# Reading a Nanobody Interface, One Replacement at a Time

Our target today is a DUF4258 domain-containing protein from Amycolatopsis, and our binder is a nanobody of 120 residues.

Target sequence: MPDPGYPHEIEYRHERARGYREHVYTERVDDMGFCLEHHKDRREAWLARYTGACAEDYFRRVRPRRGTWVVSVYRLLESDRMHLVTIRMTWPARKSGDHPSEKPAPGRR

Starting binder sequence: QVQLQESGGGLVQPGGSLRLSCAASGSISFIYAAGWYRQTPGNQRELVATILGRGLTYYADSLKGRFTISRENAENTVYLQMNSLKPEDTAIYYCKYLLYGADGSLKPYWGQGTQVTVSS

The predicted pose of the binder on its target:
Amino acid sequence: MPDPGYPHEIEYRHERARGYREHVYTERVDDMGFCLEHHKDRREAWLARYTGACAEDYFRRVRPRRGTWVVSVYRLLESDRMHLVTIRMTWPARKSGDHPSEKPAPGRR
Amino acid sequence: QVQLQESGGGLVQPGGSLRLSCAASGSISFIYAAGWYRQTPGNQRELVATILGRGLTYYADSLKGRFTISRENAENTVYLQMNSLKPEDTAIYYCKYLLYGADGSLKPYWGQGTQVTVSS
């Protein structure tokens, strides 16, 4: 039987200055329902937490340029992709307990 | 080269408990995510629970809080504690890891499955 799947991409962009973002890395995840399957009532909060955890893992593994990062998740469809969540994070995290901002993509507010 | 093996399944009465284990043979890279699925004949595999490498967990609503996924970092072993078992929990349970492949992408690896039977 074919496995159910939620293939998705996690896109990492570095914000060099006020609104100028450089694409740095895209990670393809062949998710079999692990990460994107969720209840409607908690979906936004879960997606933000998931994306933050993915980004922290990426940052710790790669140790990229310091500063503000914009991280987005897209579910991959046959001929298109669907935006799910975008968050902004500071790397390294600030000492005073700062955490990633949960901002949707432009036009989703 | 990575092989996952489930253990801990078996026959149990309704209301009972089982603890499933999933262990990898060989040397493995960082475990990005792991989880458990279950499957009955003629149906698709159903996600049961998942745990990310940093401990974030998710459960299918059909479990109603009866199952707990956990991980022992030192052993690269993932567990599923199943309590208050019901006949509808009868299935083959598979574990799955997401690991980094040689090309840097995340790849799924599946276990062989372990039978859980809850007799009424």
């Amino acid at each position: 039987m074919p496995d159910p799947g939620y293939p998705h991409e996690i896109e990492y962009r570095h914000e060099r200055a006020r609104g100028y973002r450089e694409h740095v890395y895209t990670e393809r995840v062949d998710d079999m329902g692990f990460c994107l399957e969720h209840h409607k009532d908690r979906r936004e909060a879960w997606l933000a937490r998931y994306t933050g955890a993915c980004a922290e893992d990426y940052f710790r593994r790669v140790r990229p340029r310091r500063g503000t990062w914009v991280v987005s998740v897209y579910r991959l469809l046959e001929s298109d992709r669907m935006h799910l969540v975008t968050i902004r994070m500071t790397w390294p995290a600030r000492k005073s307990g700062d955490h990633p901002s949960e901002k949707p993509a432009p036009g989703r507010r | 080269q990575v092989q996952l093996q489930e253990s801990g399944g078996g026959l149990v009465q309704p209301g009972g408990s089982l603890r499933l284990s999933c262990a990898a043979s060989g040397s493995i890279s960082f475990i990005y995510a792991a989880g458990w699925y279950r499957q009955t004949p003629g149906n698709q595999r159903e996600l049961v629970a998942t745990i990310l490498g940093r401990g974030l967990t998710y459960y299918a609503d059909s479990l109603k809080g009866r199952f707990t996924i956990s991980r022992e970092n030192a052993e690269n072993t993932v567990y599923l504690q199943m309590n208050s078992l019901k006949p509808e929990d009868t299935a083959i349970y598979y574990c799955k890891y997401l690991l980094y492949g040689a090309d840097g992408s995340l790849k799924p690896y599946w276990g062989q499955g372990t039978q859980v039977t809850v007799s009424s």

Both chains are numbered sequentially from the first residue shown, so the nanobody numbers follow no antibody scheme.

Now the site. The target offers a helix carrying W46, R49, Y50, C54, D57, R60 and R61, a strand with E27 and V29, and a loop containing M32, G33 and F34. It is a mixed surface, greasy in places and charged in others. In the starting design, binder residues L52 and L56 lie against the helix, Y58 reaches W46 and E37, and Y100 meets E27 and R61.

Everything here, structures and outcomes alike, is computed by a structural model; the effects are plausible, but nobody has measured them. Each candidate carries two replacements and is compared with the incumbent, the best design so far. The starting design is the first incumbent.

## Candidate 1: Y100T and L106I

Y100T with L106I, set against the incumbent: predicted worse. The incumbent stays.

Both positions are in CDR3. In the incumbent, Y100 hydrogen-bonds to target residues E27 and R61 and lies against both, while L106 rests on E27 and V29. The model gives no reliable placement for either new side chain. Threonine keeps a hydroxyl but loses the aromatic ring, which may cost contact; L106I could also contribute.

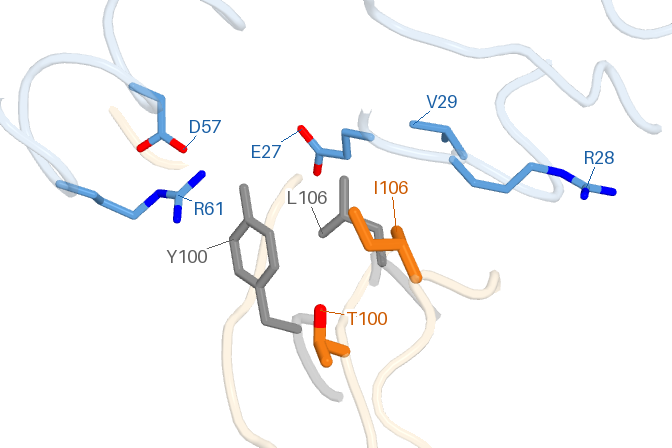
Close-up of L106I and Y100T, with the old side chains gray, the new ones orange, and target residues E27, R28, V29, D57 and R61 blue. The close-ups each come from a single predicted structure, whose polar contacts are dashed; the text goes by what most predictions agree on, which may be fewer bonds.

## Candidate 2: G35E and T57I

Engagement of the target by the variant with G35E and T57I is predicted to wane. The incumbent stays.

G35, in CDR1, has no lasting contact with the target, and T57, in CDR2, only grazes W46. Neither replacement can be placed with confidence. With so little contact to begin with, the interface doesn't tell us why this pair falls short.

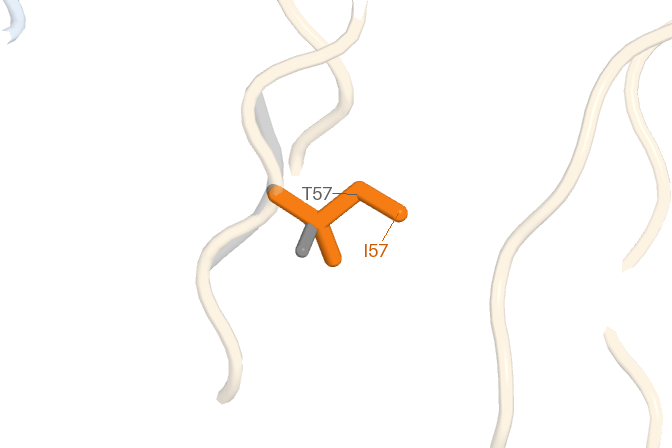
Close-up of T57I, with the variant laid onto the earlier design's pose and no target residue close enough to be drawn.

## Candidate 3: A34F and L56V

The binder bearing A34F and L56V is predicted to engage the target less tightly than the incumbent does. The incumbent stays.

A34, in CDR1, makes no steady contact. L56, in CDR2, does real work, sitting against W46, R49 and Y50 on the target's helix. The variant's own contacts are unresolved. Valine is shorter than leucine, so it probably fills that space less well, though the bulky A34F may share the blame.

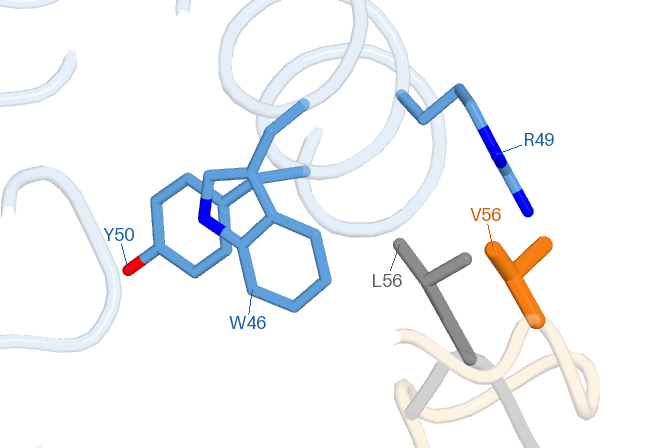
Close-up of L56V beside target residues W46, R49 and Y50.

## Candidate 4: A33D and T57V

The predicted binding outcome for A33D with T57V, with the incumbent as the point of comparison, is a loss. The incumbent stays.

A33, in CDR1, has no steady partner on the target, and T57 again offers only a light touch on W46. The model doesn't settle where D33 or V57 goes. The contacts leave this result unexplained.

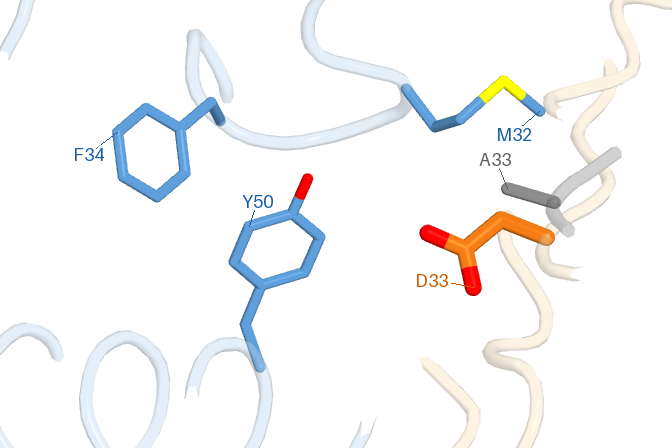
Close-up of A33D, with target residues M32, F34 and Y50 drawn.

## Candidate 5: G35K and R54Q

G35K with R54Q, set against the incumbent: predicted worse. The incumbent stays.

G35 touches nothing consistently. R54, in CDR2, lies along the target's R60, an awkward pairing of two positive charges. Glutamine removes the binder's charge, which might sound like relief, yet the prediction doesn't reward the pair. No dependable contacts are available for the variant, so we can't say which replacement matters.

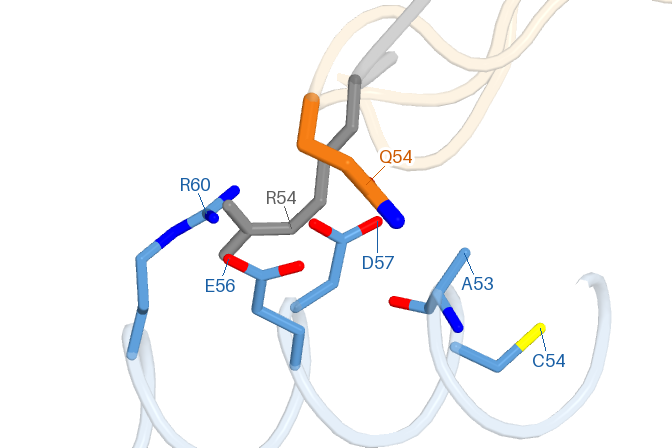
Close-up of R54Q, with target residues A53, C54, E56, D57 and R60 drawn.

## Candidate 6: F30M and Y58F

Engagement of the target by the variant with F30M and Y58F is predicted to wane. The incumbent stays.

F30, in CDR1, rests on D57. Y58, in CDR2, lies against E37 and W46, and its side chain hydrogen-bonds to the backbone of E37. Phenylalanine keeps the ring but has no hydroxyl, so it cannot make that bond. This may contribute, but the new contacts are uncertain and F30M changes too.

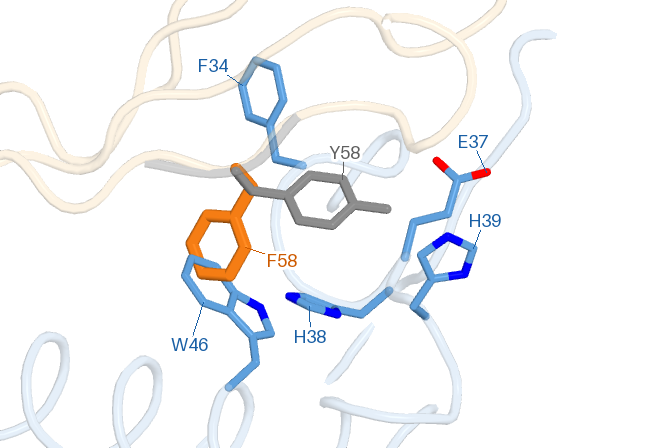
Close-up of Y58F, laid onto the earlier design's pose, with target residues F34, E37, H38, H39 and W46 drawn.

## Candidate 7: L56E and S105E

The binder bearing L56E and S105E is predicted to engage the target less tightly than the incumbent does. The incumbent stays.

We are back at L56, against W46, R49 and Y50. S105, in CDR3, merely brushes R28. Neither glutamate gets a trustworthy position. A likely reason is that a charged side chain sits poorly where leucine had been resting on two aromatic residues, even with R49 nearby.

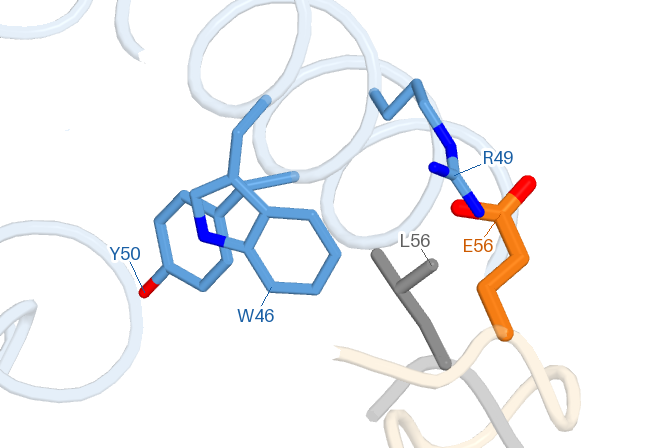
Close-up of L56E beside target residues W46, R49 and Y50.

## Candidate 8: L52R and L106E

The predicted binding outcome for L52R with L106E, with the incumbent as the point of comparison, is a loss. The incumbent stays.

L52, in CDR2, lies on Y50, and L106, in CDR3, covers E27 and V29. The model can't place the replacements firmly. L106E brings a negative charge towards the target's own negative E27, so repulsion is a plausible cost, but L52R may matter just as much.

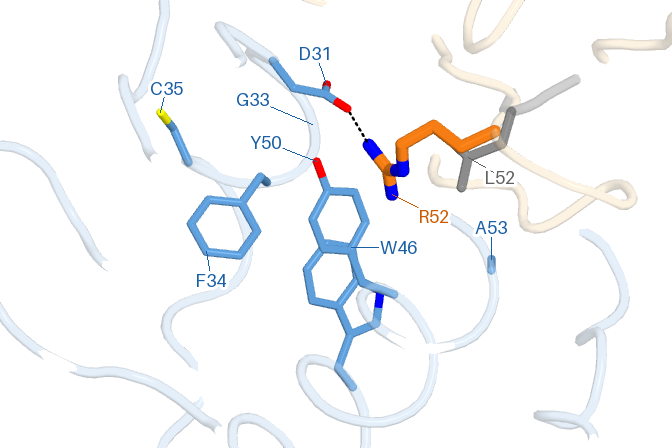
Close-up of L52R, with target residues D31, G33, F34, C35, W46, Y50 and A53 drawn.

## Candidate 9: F30S and Y58N

F30S with Y58N, set against the incumbent: predicted better. This candidate becomes the incumbent, so S30 and N58 are carried forward.

F30 loses its contact with D57, and S30 finds no steady replacement. At 58, the tyrosine's side-chain bond to the backbone of E37 gives way to an asparagine side-chain bond to the backbone of G33, while contact with W46 survives. Elsewhere, the binder's D61 loses its salt bridge with R42. On balance, these contacts don't explain the gain.

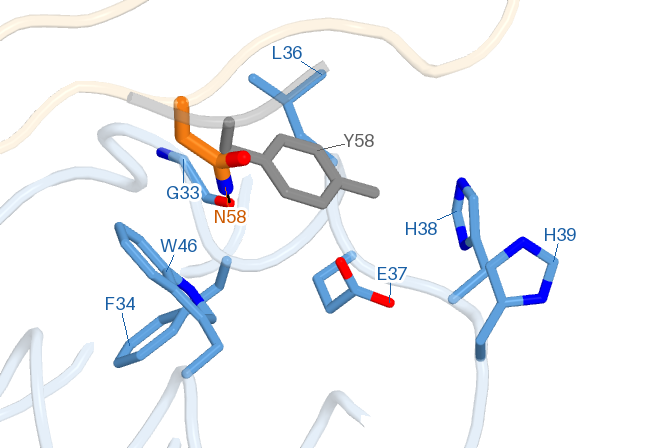
Close-up of Y58N, with target residues G33, F34, L36, E37, H38, H39 and W46 drawn.

## Candidate 10: T50Y and Y100K

Engagement of the target by the variant with T50Y and Y100K is predicted to wane, and by a large margin. The incumbent stays.

T50, in CDR2, sits on M32. Y100 still has its hydrogen bonds to E27 and R61. No clear arrangement emerges for the new side chains. Like threonine before it, lysine gives up the aromatic ring at 100, which may hurt, but T50Y leaves the cause open.

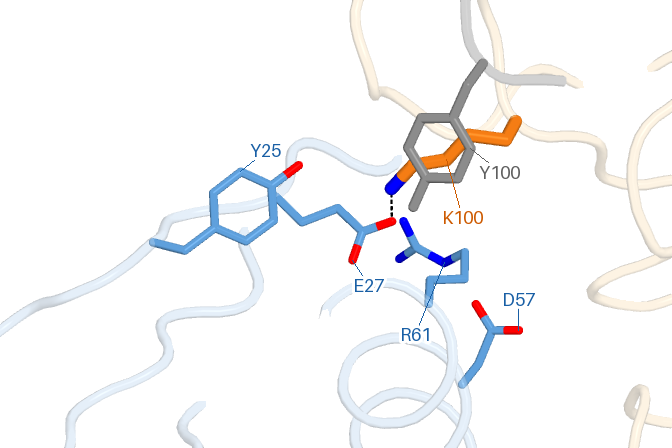
Close-up of Y100K, with target residues Y25, E27, D57 and R61 drawn.

## Candidate 11: A34V and G104S

The binder bearing A34V and G104S is predicted to engage the target less tightly than the incumbent does. The incumbent stays.

Position 34 skims M32 before and after. G104, in CDR3, barely reaches Y25, whereas S104 hydrogen-bonds to it through the binder's backbone, not the serine side chain. Y32 also gains contact with V29, D61 regains its salt bridge with R42, and Y100 adds a hydrogen bond to D57. Only R54's contact with E56 goes. The contact picture looks richer, so it doesn't account for the loss.

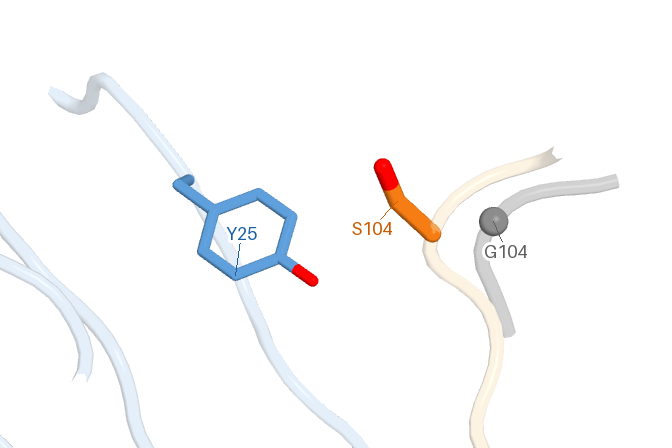
Close-up of G104S beside target residue Y25.

## Candidate 12: Y32K and P108D

The predicted binding outcome for Y32K with P108D, with the incumbent as the point of comparison, is a gain. This candidate becomes the incumbent, carrying K32 and D108 forward.

Y32, in CDR1, had only slight contact with I10, V29, C54 and D57. K32 forms a salt bridge with E27, and that pairing of opposite charges plausibly helps. Position 108, in CDR3, has no steady contact either way. Meanwhile the binder's K96 gains a salt bridge with D31, and R54 loses its contact with E56.

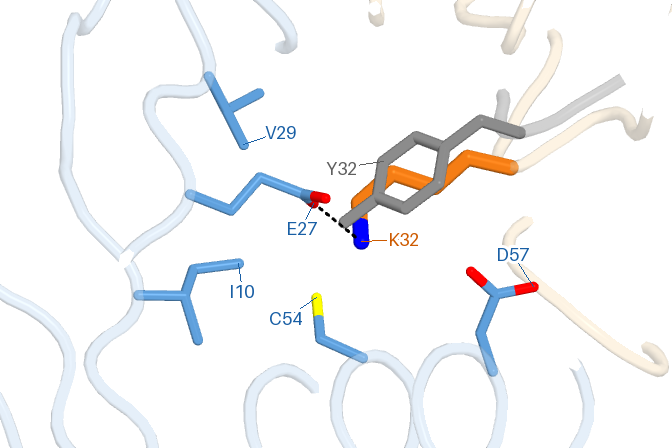
Close-up of Y32K, with target residues I10, E27, V29, C54 and D57 drawn.

## Candidate 13: A33I and R54E

A33I with R54E, set against the incumbent: predicted equivalent. The incumbent stays, with A33 and R54 intact.

Position 33 rests on M32 in both versions. R54 has a salt bridge with E56 while sitting close to the like-charged R60. E54 bridges to R60 instead and still lies against it. Trading one salt bridge for another may be why little changes. Elsewhere, K96 loses its bridge to D31, and D108 comes near the equally negative D30.

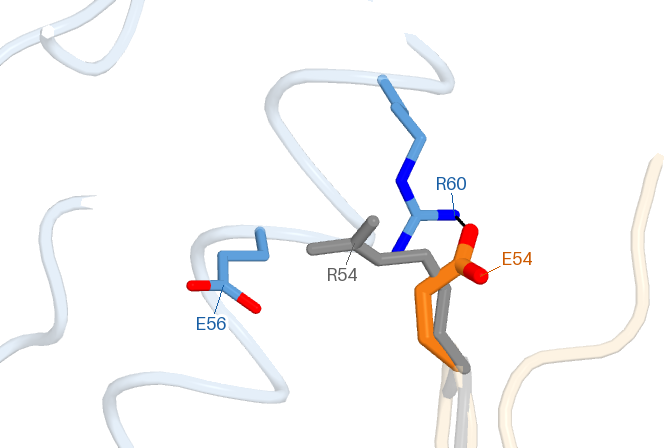
Close-up of R54E beside target residues E56 and R60.

## Candidate 14: N58L and L98Q

Engagement of the target by the variant with N58L and L98Q is predicted to intensify. This candidate becomes the incumbent, carrying L58 and Q98 forward.

N58 had a hydrogen bond to H38 and contact with W46. L58 gives up the bond but nestles against G33, F34, H38 and W46, a broader and largely greasy contact that probably suits leucine. In CDR3, Q98 keeps L98's contact with M32 and adds a side-chain hydrogen bond to the backbone of D30. K32 now also touches V29 and D57, and Y37 meets P4. In exchange, K96 loses its bridge to D31, and Y100 and L106 no longer lie against E27.

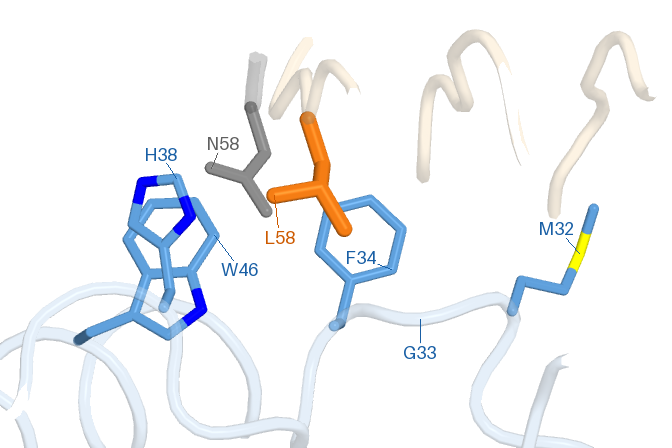
Close-up of N58L, with target residues M32, G33, F34, H38 and W46 drawn.

## Candidate 15: K32F and L58N

The binder bearing K32F and L58N is predicted to engage the target far less tightly than the incumbent does. The incumbent stays.

F32 touches V29 and C54 but cannot keep K32's salt bridge with E27, a likely cost. N58 hydrogen-bonds through its side chain to the backbone of G33 and touches L36 and W46, losing leucine's contact with F34 and H38. Nearby, L52 leaves A53 and C54, and L56 leaves F34. New contacts from D61 to H38 and L106 to E27, plus a backbone hydrogen bond from G104 to Y25, don't make up the difference.

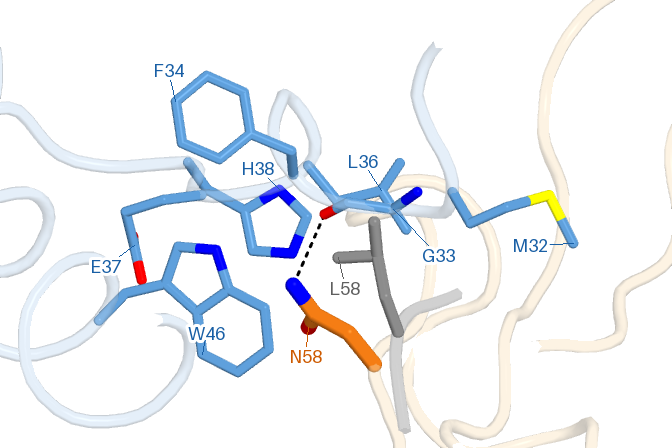
Close-up of L58N, with target residues M32, G33, F34, L36, E37, H38 and W46 drawn.

## Candidate 16: L56Y and L58V

The predicted binding outcome for L56Y with L58V, with the incumbent as the point of comparison, is a loss. The incumbent stays.

L56 had been touching F34, W46, R49, Y50 and A53; Y56 keeps only the last three. L58 had four partners, and V58 holds on to W46 alone. Valine's smaller size may explain the shrinkage at 58. K32 also loses its contact with D57.

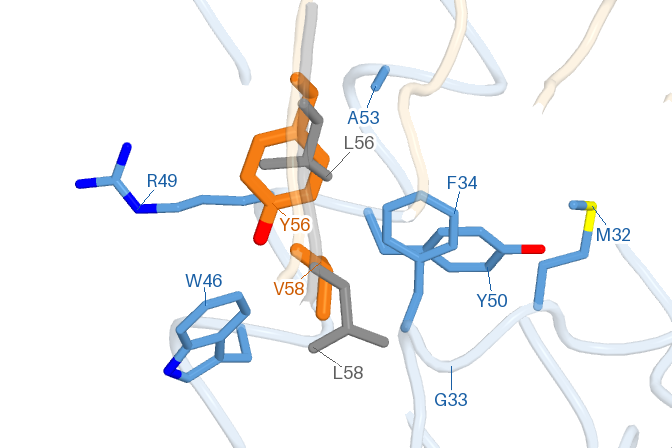
Close-up of L56Y and L58V, with target residues M32, G33, F34, W46, R49, Y50 and A53 drawn.

## The design that stands

The final incumbent is the candidate 14 design. It differs from the start by F30S, Y32K, Y58L, L98Q and P108D, and is predicted to bind far better than the start. Confidence in its modelled interface is moderate.

Final binder sequence: QVQLQESGGGLVQPGGSLRLSCAASGSISSIKAAGWYRQTPGNQRELVATILGRGLTLYADSLKGRFTISRENAENTVYLQMNSLKPEDTAIYYCKYQLYGADGSLKDYWGQGTQVTVSS

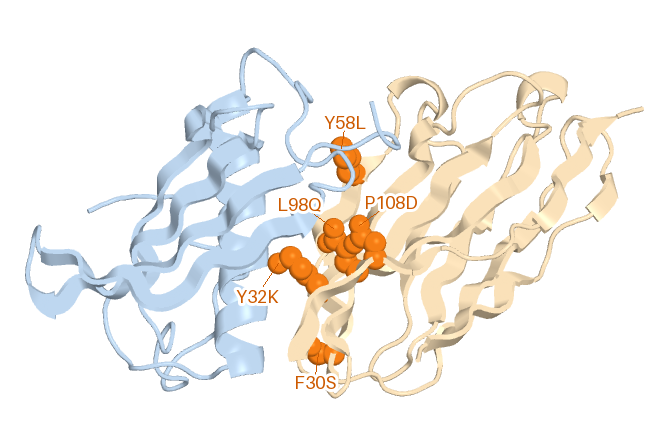
The whole final complex, with the target pale blue, the binder pale orange, and the side chains that differ from the start shown as orange spheres.

## What this target wants from a binder

The predictions favor a greasy CDR2 centre. Leucine at 56 lies against F34, W46, R49, Y50 and A53, and valine, glutamate and tyrosine there all appear in losing pairs. Leucine at 58 covers G33, F34, H38 and W46. Asparagine was in a winning pair when it replaced tyrosine, but in a losing one when it replaced leucine. Phenylalanine and valine at 58 also appear in losing pairs. L52 supports this patch, and its one replacement, arginine, came in a losing pair.

Around that centre, matched polarity seems to help. Lysine at 32 answers E27, and glutamine at 98 bonds to the backbone of D30 while touching M32. K96, never varied, pairs with D30 in the final model. Y100 is best left as tyrosine on present evidence, since threonine and lysine both came in losing pairs. Position 54 accepts either charge in the model, arginine facing E56 or glutamate facing R60, while glutamine came in a losing pair.

What to avoid is less certain, because every candidate changed two residues. The predictions give no support for glutamate or isoleucine at 106, for bulk or charge at 34 and 35, or for greasy replacements at 57. The benefits of F30S and P108D remain unproven individually, as neither new side chain makes a steady contact with the target.